# Fitting a minibinder to a PfpI family protease

A protein surface that mixes charged and nonpolar groups poses a double problem: a binder must cover the greasy side chains while leaving each nearby charge either water or a partner. The target here, an intracellular protease of the PfpI family, presented such a surface to a 73-residue minibinder.

Target sequence: MSKRKIALFVEEVYNDLEFWYPYYRMKEAGFEVVVVGTGKQETFKSKFGMPVKPDVVSSAVKTEELAGVIIPGGYAPDKMRIDPAMLKIVQELFNDGKLVASICHAGWVLISAGVVKGKKATGCIMIKDDLVNAGAEYLDQEVVVDGNLITSRVPDDLPAFCQEILKNLA

Starting binder: QRYYGLKTFDELYDYARDNPDEVERLYHEARAAGAILGSANPLFLIIFILDIQKENPGITRAELKEIYDRYMR

Backbone model:
């Protein structure tokens, strides 16, 4: 087994583009994408009703096997951020200097994991004040890179988002 | 606030139907003031309902309730 693994979080009412674009982009780049769910349901549905069955429950993830995590937006981040196991994954990867990437509302997960204080970050406009209140320097850019933390705002940012993710992982 | 005591899907749905512009304004104002608005807050849930309707034209009340119930589970 030689492929590096990237975790991709999922929960109910996830954003279709913010999930599936990184899913296939990382597979195209040669990574194994491990879909991680909370375990609250066997299958989660997107905003448009697309079902996904996670590969693993967050409580069973071993972060030493991961090169990073990508967190898609939608309404899913509000349910991810209350899962202690998902927060632990983010915290461990961040503290190990591994990729932590979030787009849109997924910044809520970063806030709850306590990894944004003193960092440069972005997200959708709806969470800007949450990021600032949590101690981040909010930049309105399509992608913000601060060490191992890579953040973007909206689906139109996905190409730039994934380009910086792959650069980080090179 | 008139939405403050709303608890049931039906109450939230009716409020969303009747007050869409006011809800969006109130949500933005609360976020700018530093309020944390998640699924425990009626205002967030009303915005959720409006957004799902925008993304799924023609969605029925029953179909929306099914999505809502899954999300709130």
């Amino acid at each position: 087994m030689s492929k590096r693994k990237i975790a991709l979080f999922v929960e109910e009412v996830y954003n279709d583009l913010e999930f599936w674009y990184p899913y296939y982009r990382m597979k195209e780049a040669g990574f194994e994408v491990v879909v991680v769910g909370t375990g609250k349901q066997e299958t989660f549905k997107s905003k448009f009703g697309m079902p996904v069955k996670p590969d693993v429950v967050s409580s069973a993830v071993k972060t030493e096997e991961l090169a990073g995590v990508i967190i898609p937006g939608g309404y899913a981040p509000d349910k991810m951020r209350i899962d202690p196991a998902m927060l632990k994954i983010v915290q461990e990867l961040f503290n190990d200097g591994k990729l932590v990437a979030s787009i849109c509302h997924a910044g809520w997960v970063l806030i709850s994991a306590g990894v944004v204080k003193g960092k440069k970050a972005t997200g959708c406009i709806m969470i800007k004040d949450d990021l600032v209140n949590a101690g981040a320097e909010y930049l309105d850019q399509e992608v913000v890179v601060d060490g191992n933390l890579i953040t973007s705002r909206v689906p139109d940012d996905l190409p730039a988002f994934c380009q910086e993710i792959l650069k980080n992982l090179a | 606030q008139r939405y403050y005591g709303l608890k049931t899907f039906d109450e939230l749905y009716d409020y969303a139907r009747d007050n869409p512009d006011e809800v969006e304004r109130l949500y933005h104002e609360a976020r700018a003031a530093g309020a944390i608005l998640g699924s425990a807050n009626p205002l967030f849930l009303i915005i959720f309902i409006l957004d799902i309707q925008k993304e799924n034209p023609g969605i029925t009340r029953a179909e929306l309730k099914e999505i809502y119930d899954r999300y709130m589970r």

Nothing was measured experimentally; all structures and binding outcomes were computational predictions. In each round a script made substitutions in the incumbent, the best binder so far, and they were carried forward only if the variant displaced it. Residues belong to the binder unless identified as the target's.

## Round 1

The predicted interaction with the target suffered under p.Arg31Asp, p.Phe48Arg, p.Arg70Asn and p.Arg73Ala. Neither the starting design nor this variant could be placed reliably on the target, so no contacts explained the loss.

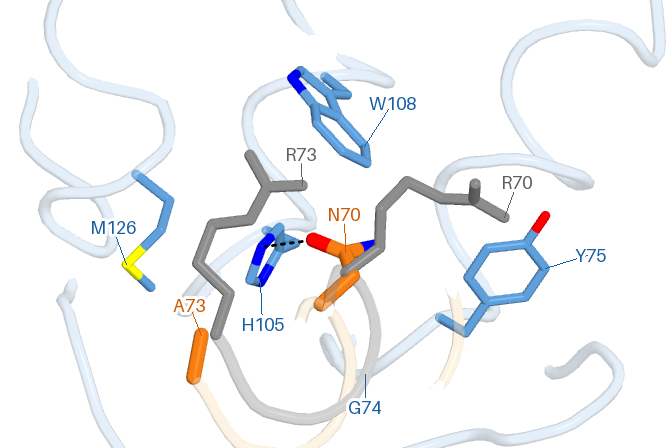
Substitutions p.Arg70Asn and p.Arg73Ala, old side chains gray and new ones orange, with target Tyr75, His105, Trp108 and Met126 in blue. The close-ups each come from a single predicted structure, whose polar contacts are dashed; a bond that most other predictions lack is treated as absent in the text.

## Round 2

Once p.Asp51Ala was made, the binder was expected to grip more loosely than the incumbent. Helix 3 lost a carboxylate, but its role was unclear because both poses were uncertain.

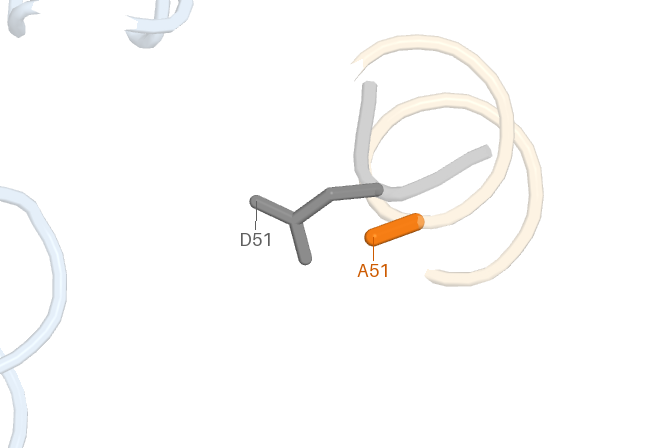
The site of p.Asp51Ala, with no target residue close enough to draw.

## Round 3

Versus the incumbent, p.Tyr27Pro was predicted to bind better, and it was kept. The binder now had a defined pose, although Pro27, in helix 2, made no persistent target contact. Proline restricts the backbone and can bend a helix, but the contacts did not explain the gain.

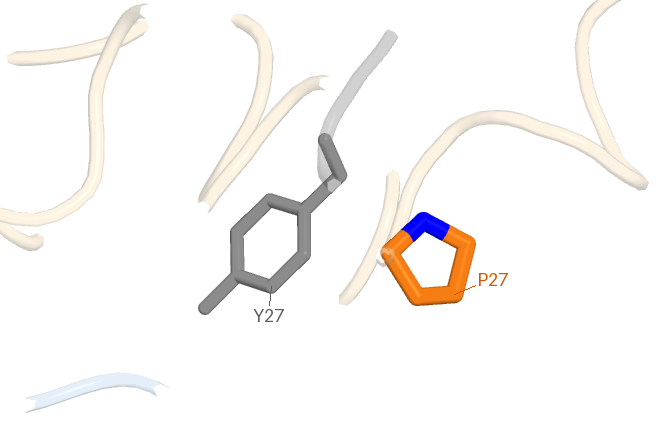
Overlay at p.Tyr27Pro, with no target residue in drawing range.

## Round 4

The computed outcome of p.Arg31Met, p.Ala35Met, p.Gly38Ser and p.Met72Ser was a loss of engagement. Arg31 had rested against target Met126, loop residues Ala35 and Gly38 had grazed target Trp108, and Met72 had brushed target Lys79. The pose became uncertain, perhaps because larger side chains crowded the loop.

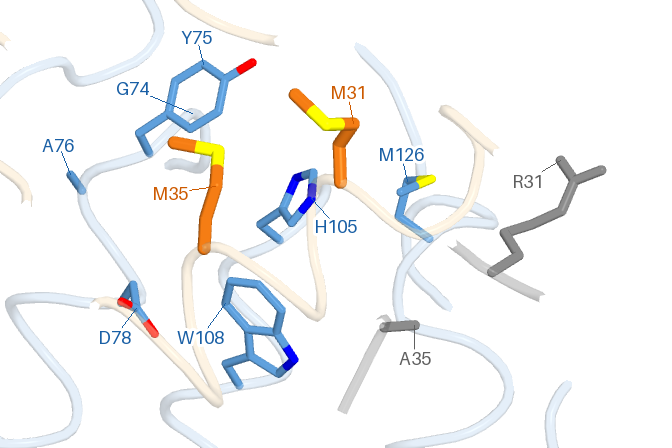
Substitutions p.Ala35Met and p.Arg31Met overlaid near target Tyr75, Trp108 and Met126.

## Round 5

Substitution p.Arg70Met was strongly unfavorable for predicted binding. From helix 4, Arg70 had formed a salt bridge with target Glu12, lain against target Lys45 and hydrogen-bonded to the backbone of target Thr43. Methionine offered length without charge or hydrogen-bond donors, which probably explained why no reliable pose remained.

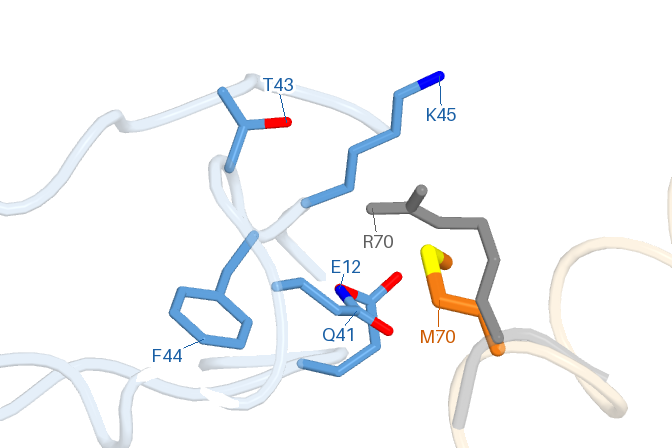
Substitution p.Arg70Met overlaid near target Glu12, Thr43 and Lys45.

## Round 6

The modelled interaction suffered greatly with p.Phe48Ile. In helix 3, Phe48 had nestled against target Val13 and Tyr75, whereas the variant could not be placed with confidence. Isoleucine is also hydrophobic, so the reach and flat shape of the ring apparently mattered.

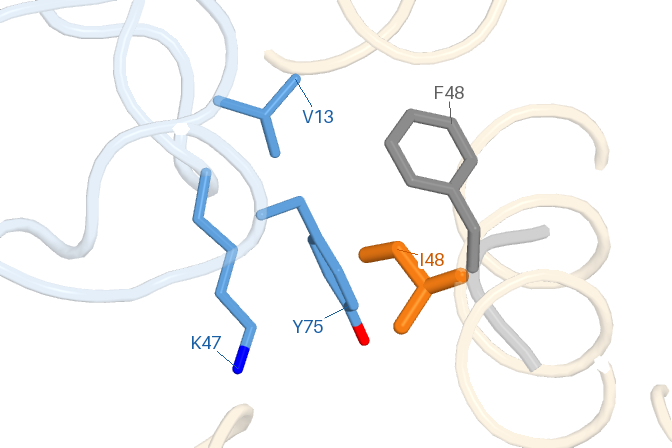
Substitution p.Phe48Ile beside target Val13, Lys47 and Tyr75.

## Round 7

With p.Ser39Thr, p.Ile52Val and p.Met72Gln, the expected grip was far looser than the incumbent's. Loop residue Ser39 had hydrogen-bonded to target Asp78 through both backbone and side chain, while Ile52 and Met72 had made only glancing contacts. Threonine's extra methyl may have disturbed those bonds, but the variant's placement was unresolved.

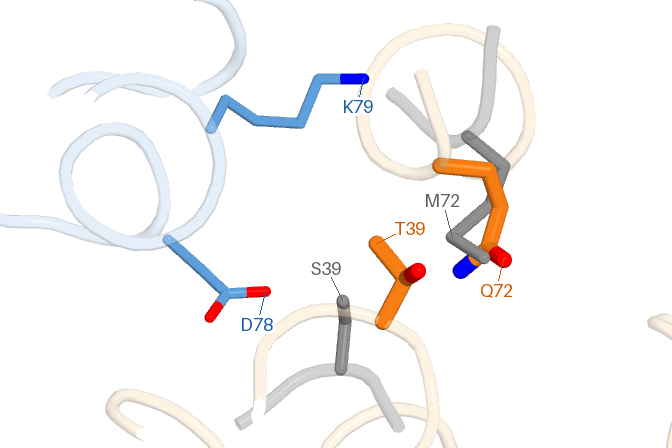
Substitutions p.Ser39Thr and p.Met72Gln overlaid near target Asp78 and Lys79.

## Round 8

Versus the incumbent, the combination of p.Pro27Tyr, p.Ile47Met and p.Lys54Arg was predicted to bind worse. Of the replaced residues, only Ile47 had reached the target, skimming its Tyr75. With no dependable new pose, the cause remained open.

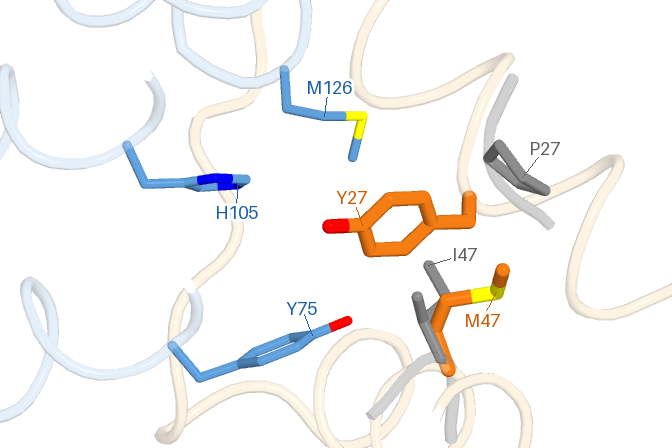
Substitutions p.Pro27Tyr and p.Ile47Met overlaid near target Tyr75, His105 and Met126.

## Round 9

The computed outcome of p.Gly38Leu, p.Phe44Met, p.Phe48Lys and p.Glu55Met was a large loss. Together, Phe44 and Phe48 had covered target Val13, Tyr75 and Trp108, while Glu55 had met the target's Lys47 and Phe48. Removing both rings and putting a charge by the nonpolar patch plausibly cost the binder its defined pose.

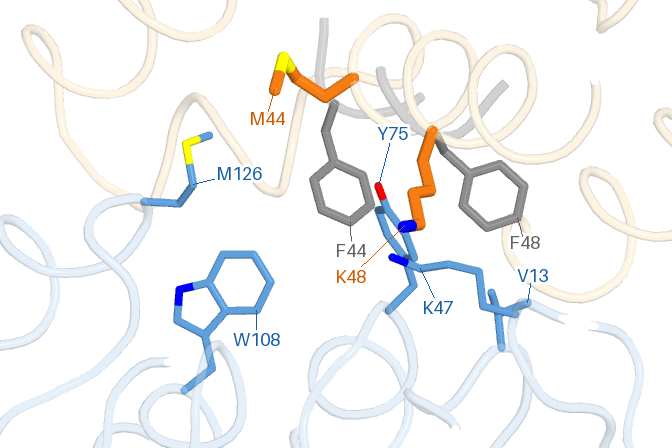
Substitutions p.Phe48Lys and p.Phe44Met overlaid near target Val13, Tyr75 and Trp108.

## Round 10

Together, p.Val23Ala, p.Ile36Asp, p.Leu37Phe and p.Ser39Leu were unfavorable for predicted binding. Ile36 had leaned on target Asp130, so aspartate there may have been repelled, and Leu39 lacked the hydroxyl that had bonded to target Asp78. No trustworthy pose was available to support either explanation.

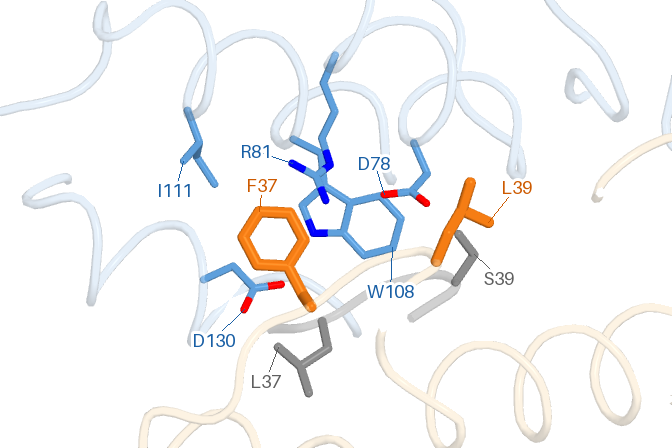
Substitutions p.Leu37Phe and p.Ser39Leu beside target Asp78, Arg81, Trp108 and Asp130.

## Round 11

The predicted interaction benefited greatly from p.Pro27Tyr, p.Ile36Pro and p.Ile47Met, and this variant became the incumbent. The pose shifted: Tyr27 and Met47 both settled against target Met126, and Tyr27 also hydrogen-bonded to its backbone. Pro36 made no lasting contact, while Arg31 left target Met126 and formed a salt bridge with target Asp130, formerly the neighbor of Ile36. Backbone hydrogen bonds joined Arg31 and Ala32 to target Asn133, although Ser39 lost its side-chain bond to target Asp78 and Phe48 left target Val13.

Round 8 had shared two of these substitutions, so the difference lay in adding Pro36, retaining Lys54, or both. Proline may have stiffened the loop in a useful shape.

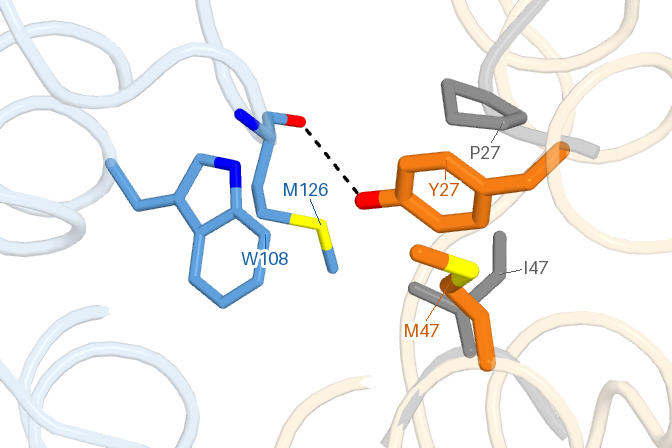
Overlay of p.Pro27Tyr and p.Ile47Met with target Trp108 and Met126.

## Round 12

Once p.Tyr27Val, p.Glu55Trp and p.Arg70His were made, the binder was expected to hold far more loosely. The substitutions removed the tyrosine at target Met126 and the side chains behind two salt bridges, Glu55 to target Lys47 and Arg70 to target Glu12. Shorter and mostly neutral, histidine was probably a poor stand-in for arginine. No clear pose emerged.

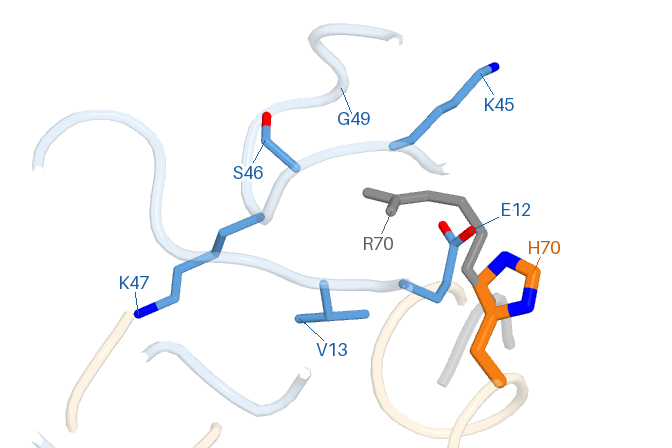
Substitution p.Arg70His overlaid near target Glu12, Lys45, Ser46 and Lys47.

## Round 13

Versus the incumbent, the variant with p.Tyr4Arg, p.Glu24Leu, p.Ile46Leu and p.Gln53Ala was predicted to bind better, and all four were retained. Only Leu24 reached the target, lightly meeting its nonpolar Met126. Elsewhere, His28, Phe44 and Phe48 gained packing against target Met126, Asp78 and Val13, respectively, while Asp51 left target Met126 and Arg70 lost a backbone bond to target Lys47. The benefit may therefore have been largely indirect.

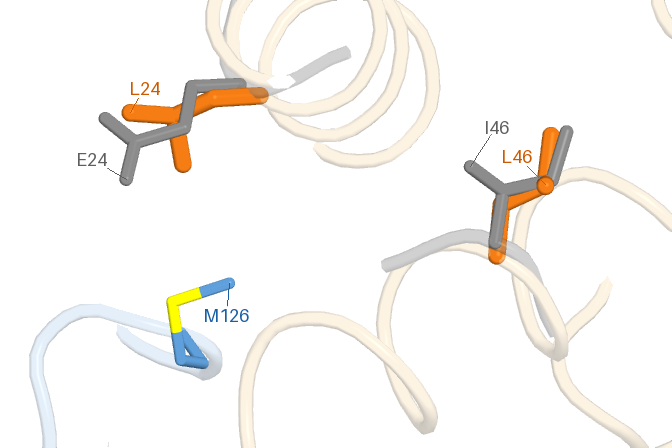
Substitutions p.Glu24Leu and p.Ile46Leu with target Met126.

## Round 14

The outcome of p.Leu24Glu, p.Pro36Arg and p.Phe48Met was a large loss in modelled engagement. Met48 kept contact with target Tyr75 but not target Val13, and neither Glu24 nor Arg36 engaged steadily. His28 also came away from target Ile125 and Met126. Gains such as a salt bridge from Arg73 to target Glu12 apparently could not compensate.

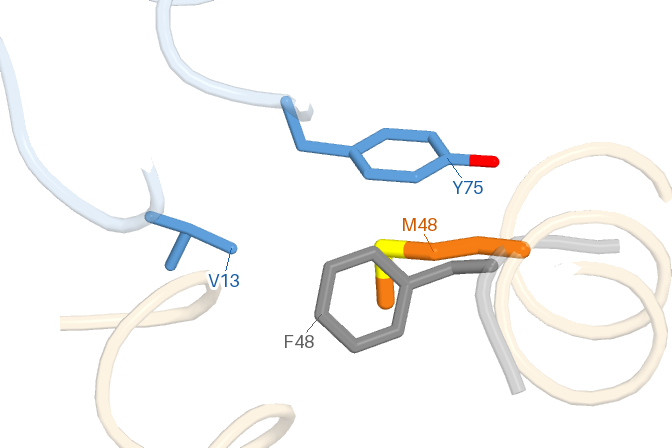
Substitution p.Phe48Met beside target Val13 and Tyr75.

## Round 15

The set p.Tyr27Ser, p.Gly38Leu, p.Asp51Val and p.Arg70Lys was highly unfavorable for predicted binding. The binder adopted a different pose, giving up the hydrogen bonds from Tyr27 to target Met126 and from Asp51 to target Tyr75. Leu38 now lay against target Tyr21 and Tyr24, and Lys70, though still positive, merely grazed target Pro159.

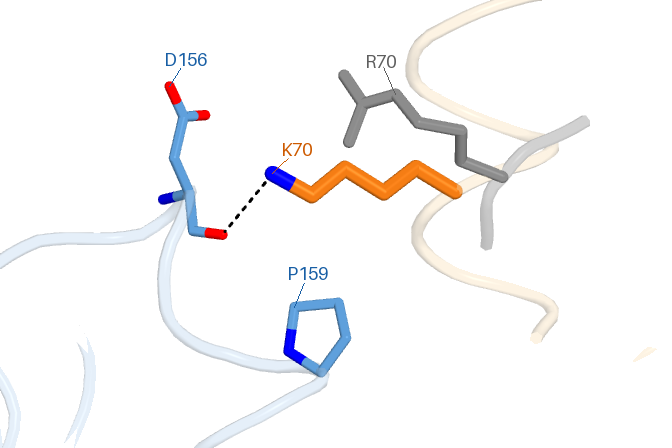
Overlay of p.Arg70Lys with target Asp156 and Pro159.

## Round 16

The computed interaction suffered severely with p.Leu37Phe, p.Phe48Tyr, p.Tyr71Arg and p.Arg73Lys. In helix 4, Tyr71 had fitted against target Val13, Tyr75 and Lys79 and hydrogen-bonded to target Asp78. Arginine near that lysine, or a hydroxyl added to ring 48, could have been costly, but the new pose was too doubtful to tell.

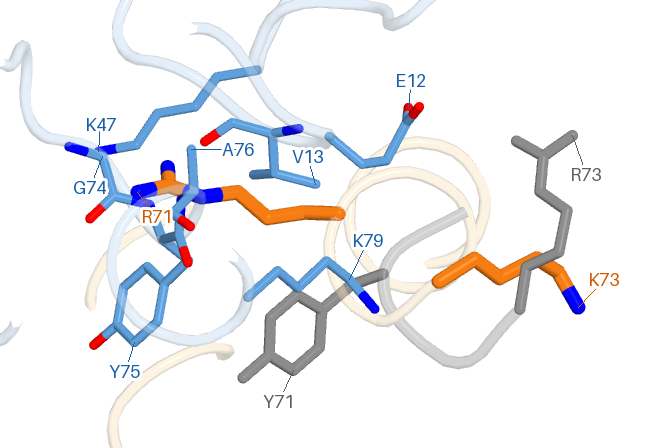
Substitutions p.Tyr71Arg and p.Arg73Lys overlaid near target Glu12, Val13, Tyr75 and Lys79.

## Round 17

With p.Met47Ile alone, the predicted grip was far looser than the incumbent's. Ile47 still met target Met126, but its helix 3 neighbors Phe44, Phe48 and Asp51 lost packing against target Asp78, Val13 and Tyr75, respectively, even as Arg31 and Leu37 gained contacts. Flexible, unbranched methionine probably let this helix seat better.

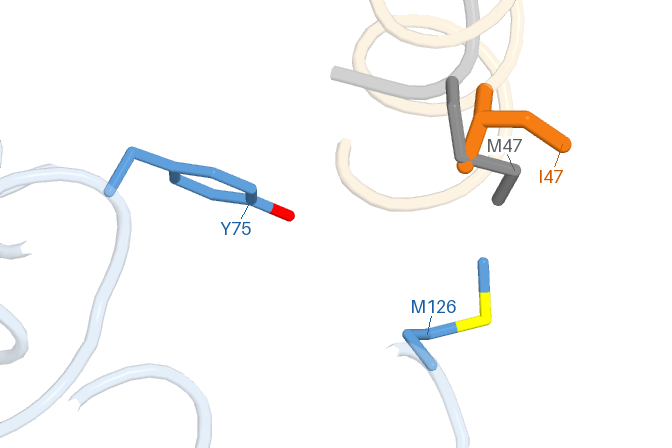
Substitution p.Met47Ile beside target Tyr75 and Met126.

## Round 18

Versus the incumbent, the variant with p.Leu24Tyr, p.Met47Ile and p.Lys65Arg was predicted to bind worse. Ile47 again touched target Met126, but Tyr27 lost its hydrogen bond there and Phe44 left target Asp78. The penalty was milder than for p.Met47Ile alone, perhaps helped by a regained bond from the Ser39 backbone to target Asp78; neither Tyr24 nor Arg65 made stable contact.

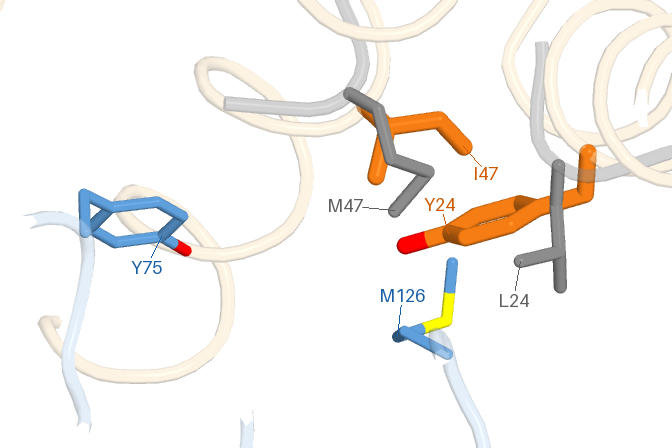
Substitutions p.Met47Ile and p.Leu24Tyr with target Tyr75 and Met126.

## The resulting design

The best design came from round 13 and was predicted to bind far better than the start, with a confidently modelled interface. It carried p.Tyr4Arg, p.Glu24Leu, p.Ile36Pro, p.Ile46Leu, p.Ile47Met and p.Gln53Ala.

Final binder: QRYRGLKTFDELYDYARDNPDEVLRLYHEARAAGAPLGSANPLFLLMFILDIAKENPGITRAELKEIYDRYMR

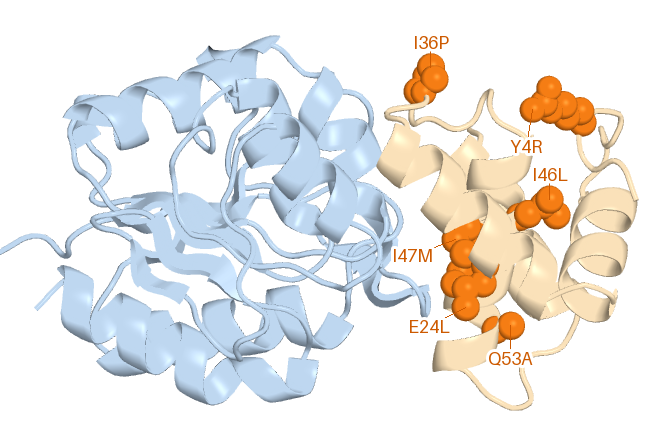
The final complex, target pale blue and binder pale orange, with side chains that differ from the start as orange spheres.

## What the target wants

The predictions favored a nonpolar center with polar anchors around it. Single substitutions gave the clearest evidence: phenylalanine at 48 against target Val13 and Tyr75, unbranched methionine at 47 beside target Met126, and arginine at 70 to pair with target Glu12 and the nearby backbone.

Other preferences rested on modelled contacts and combined substitutions. They included aromatic rings at 27, 44 and 71, against target Met126, Trp108 and Tyr75, respectively, and proline in the loop at 36. Around these, Arg31 paired with target Asp130, Glu55 with target Lys47, and Asp51 hydrogen-bonded to target Tyr75.

The predictions argued against removing the charge at 70, branching the side chain at 47 in the final pose, or replacing Phe48, where even another hydrophobic residue fared poorly.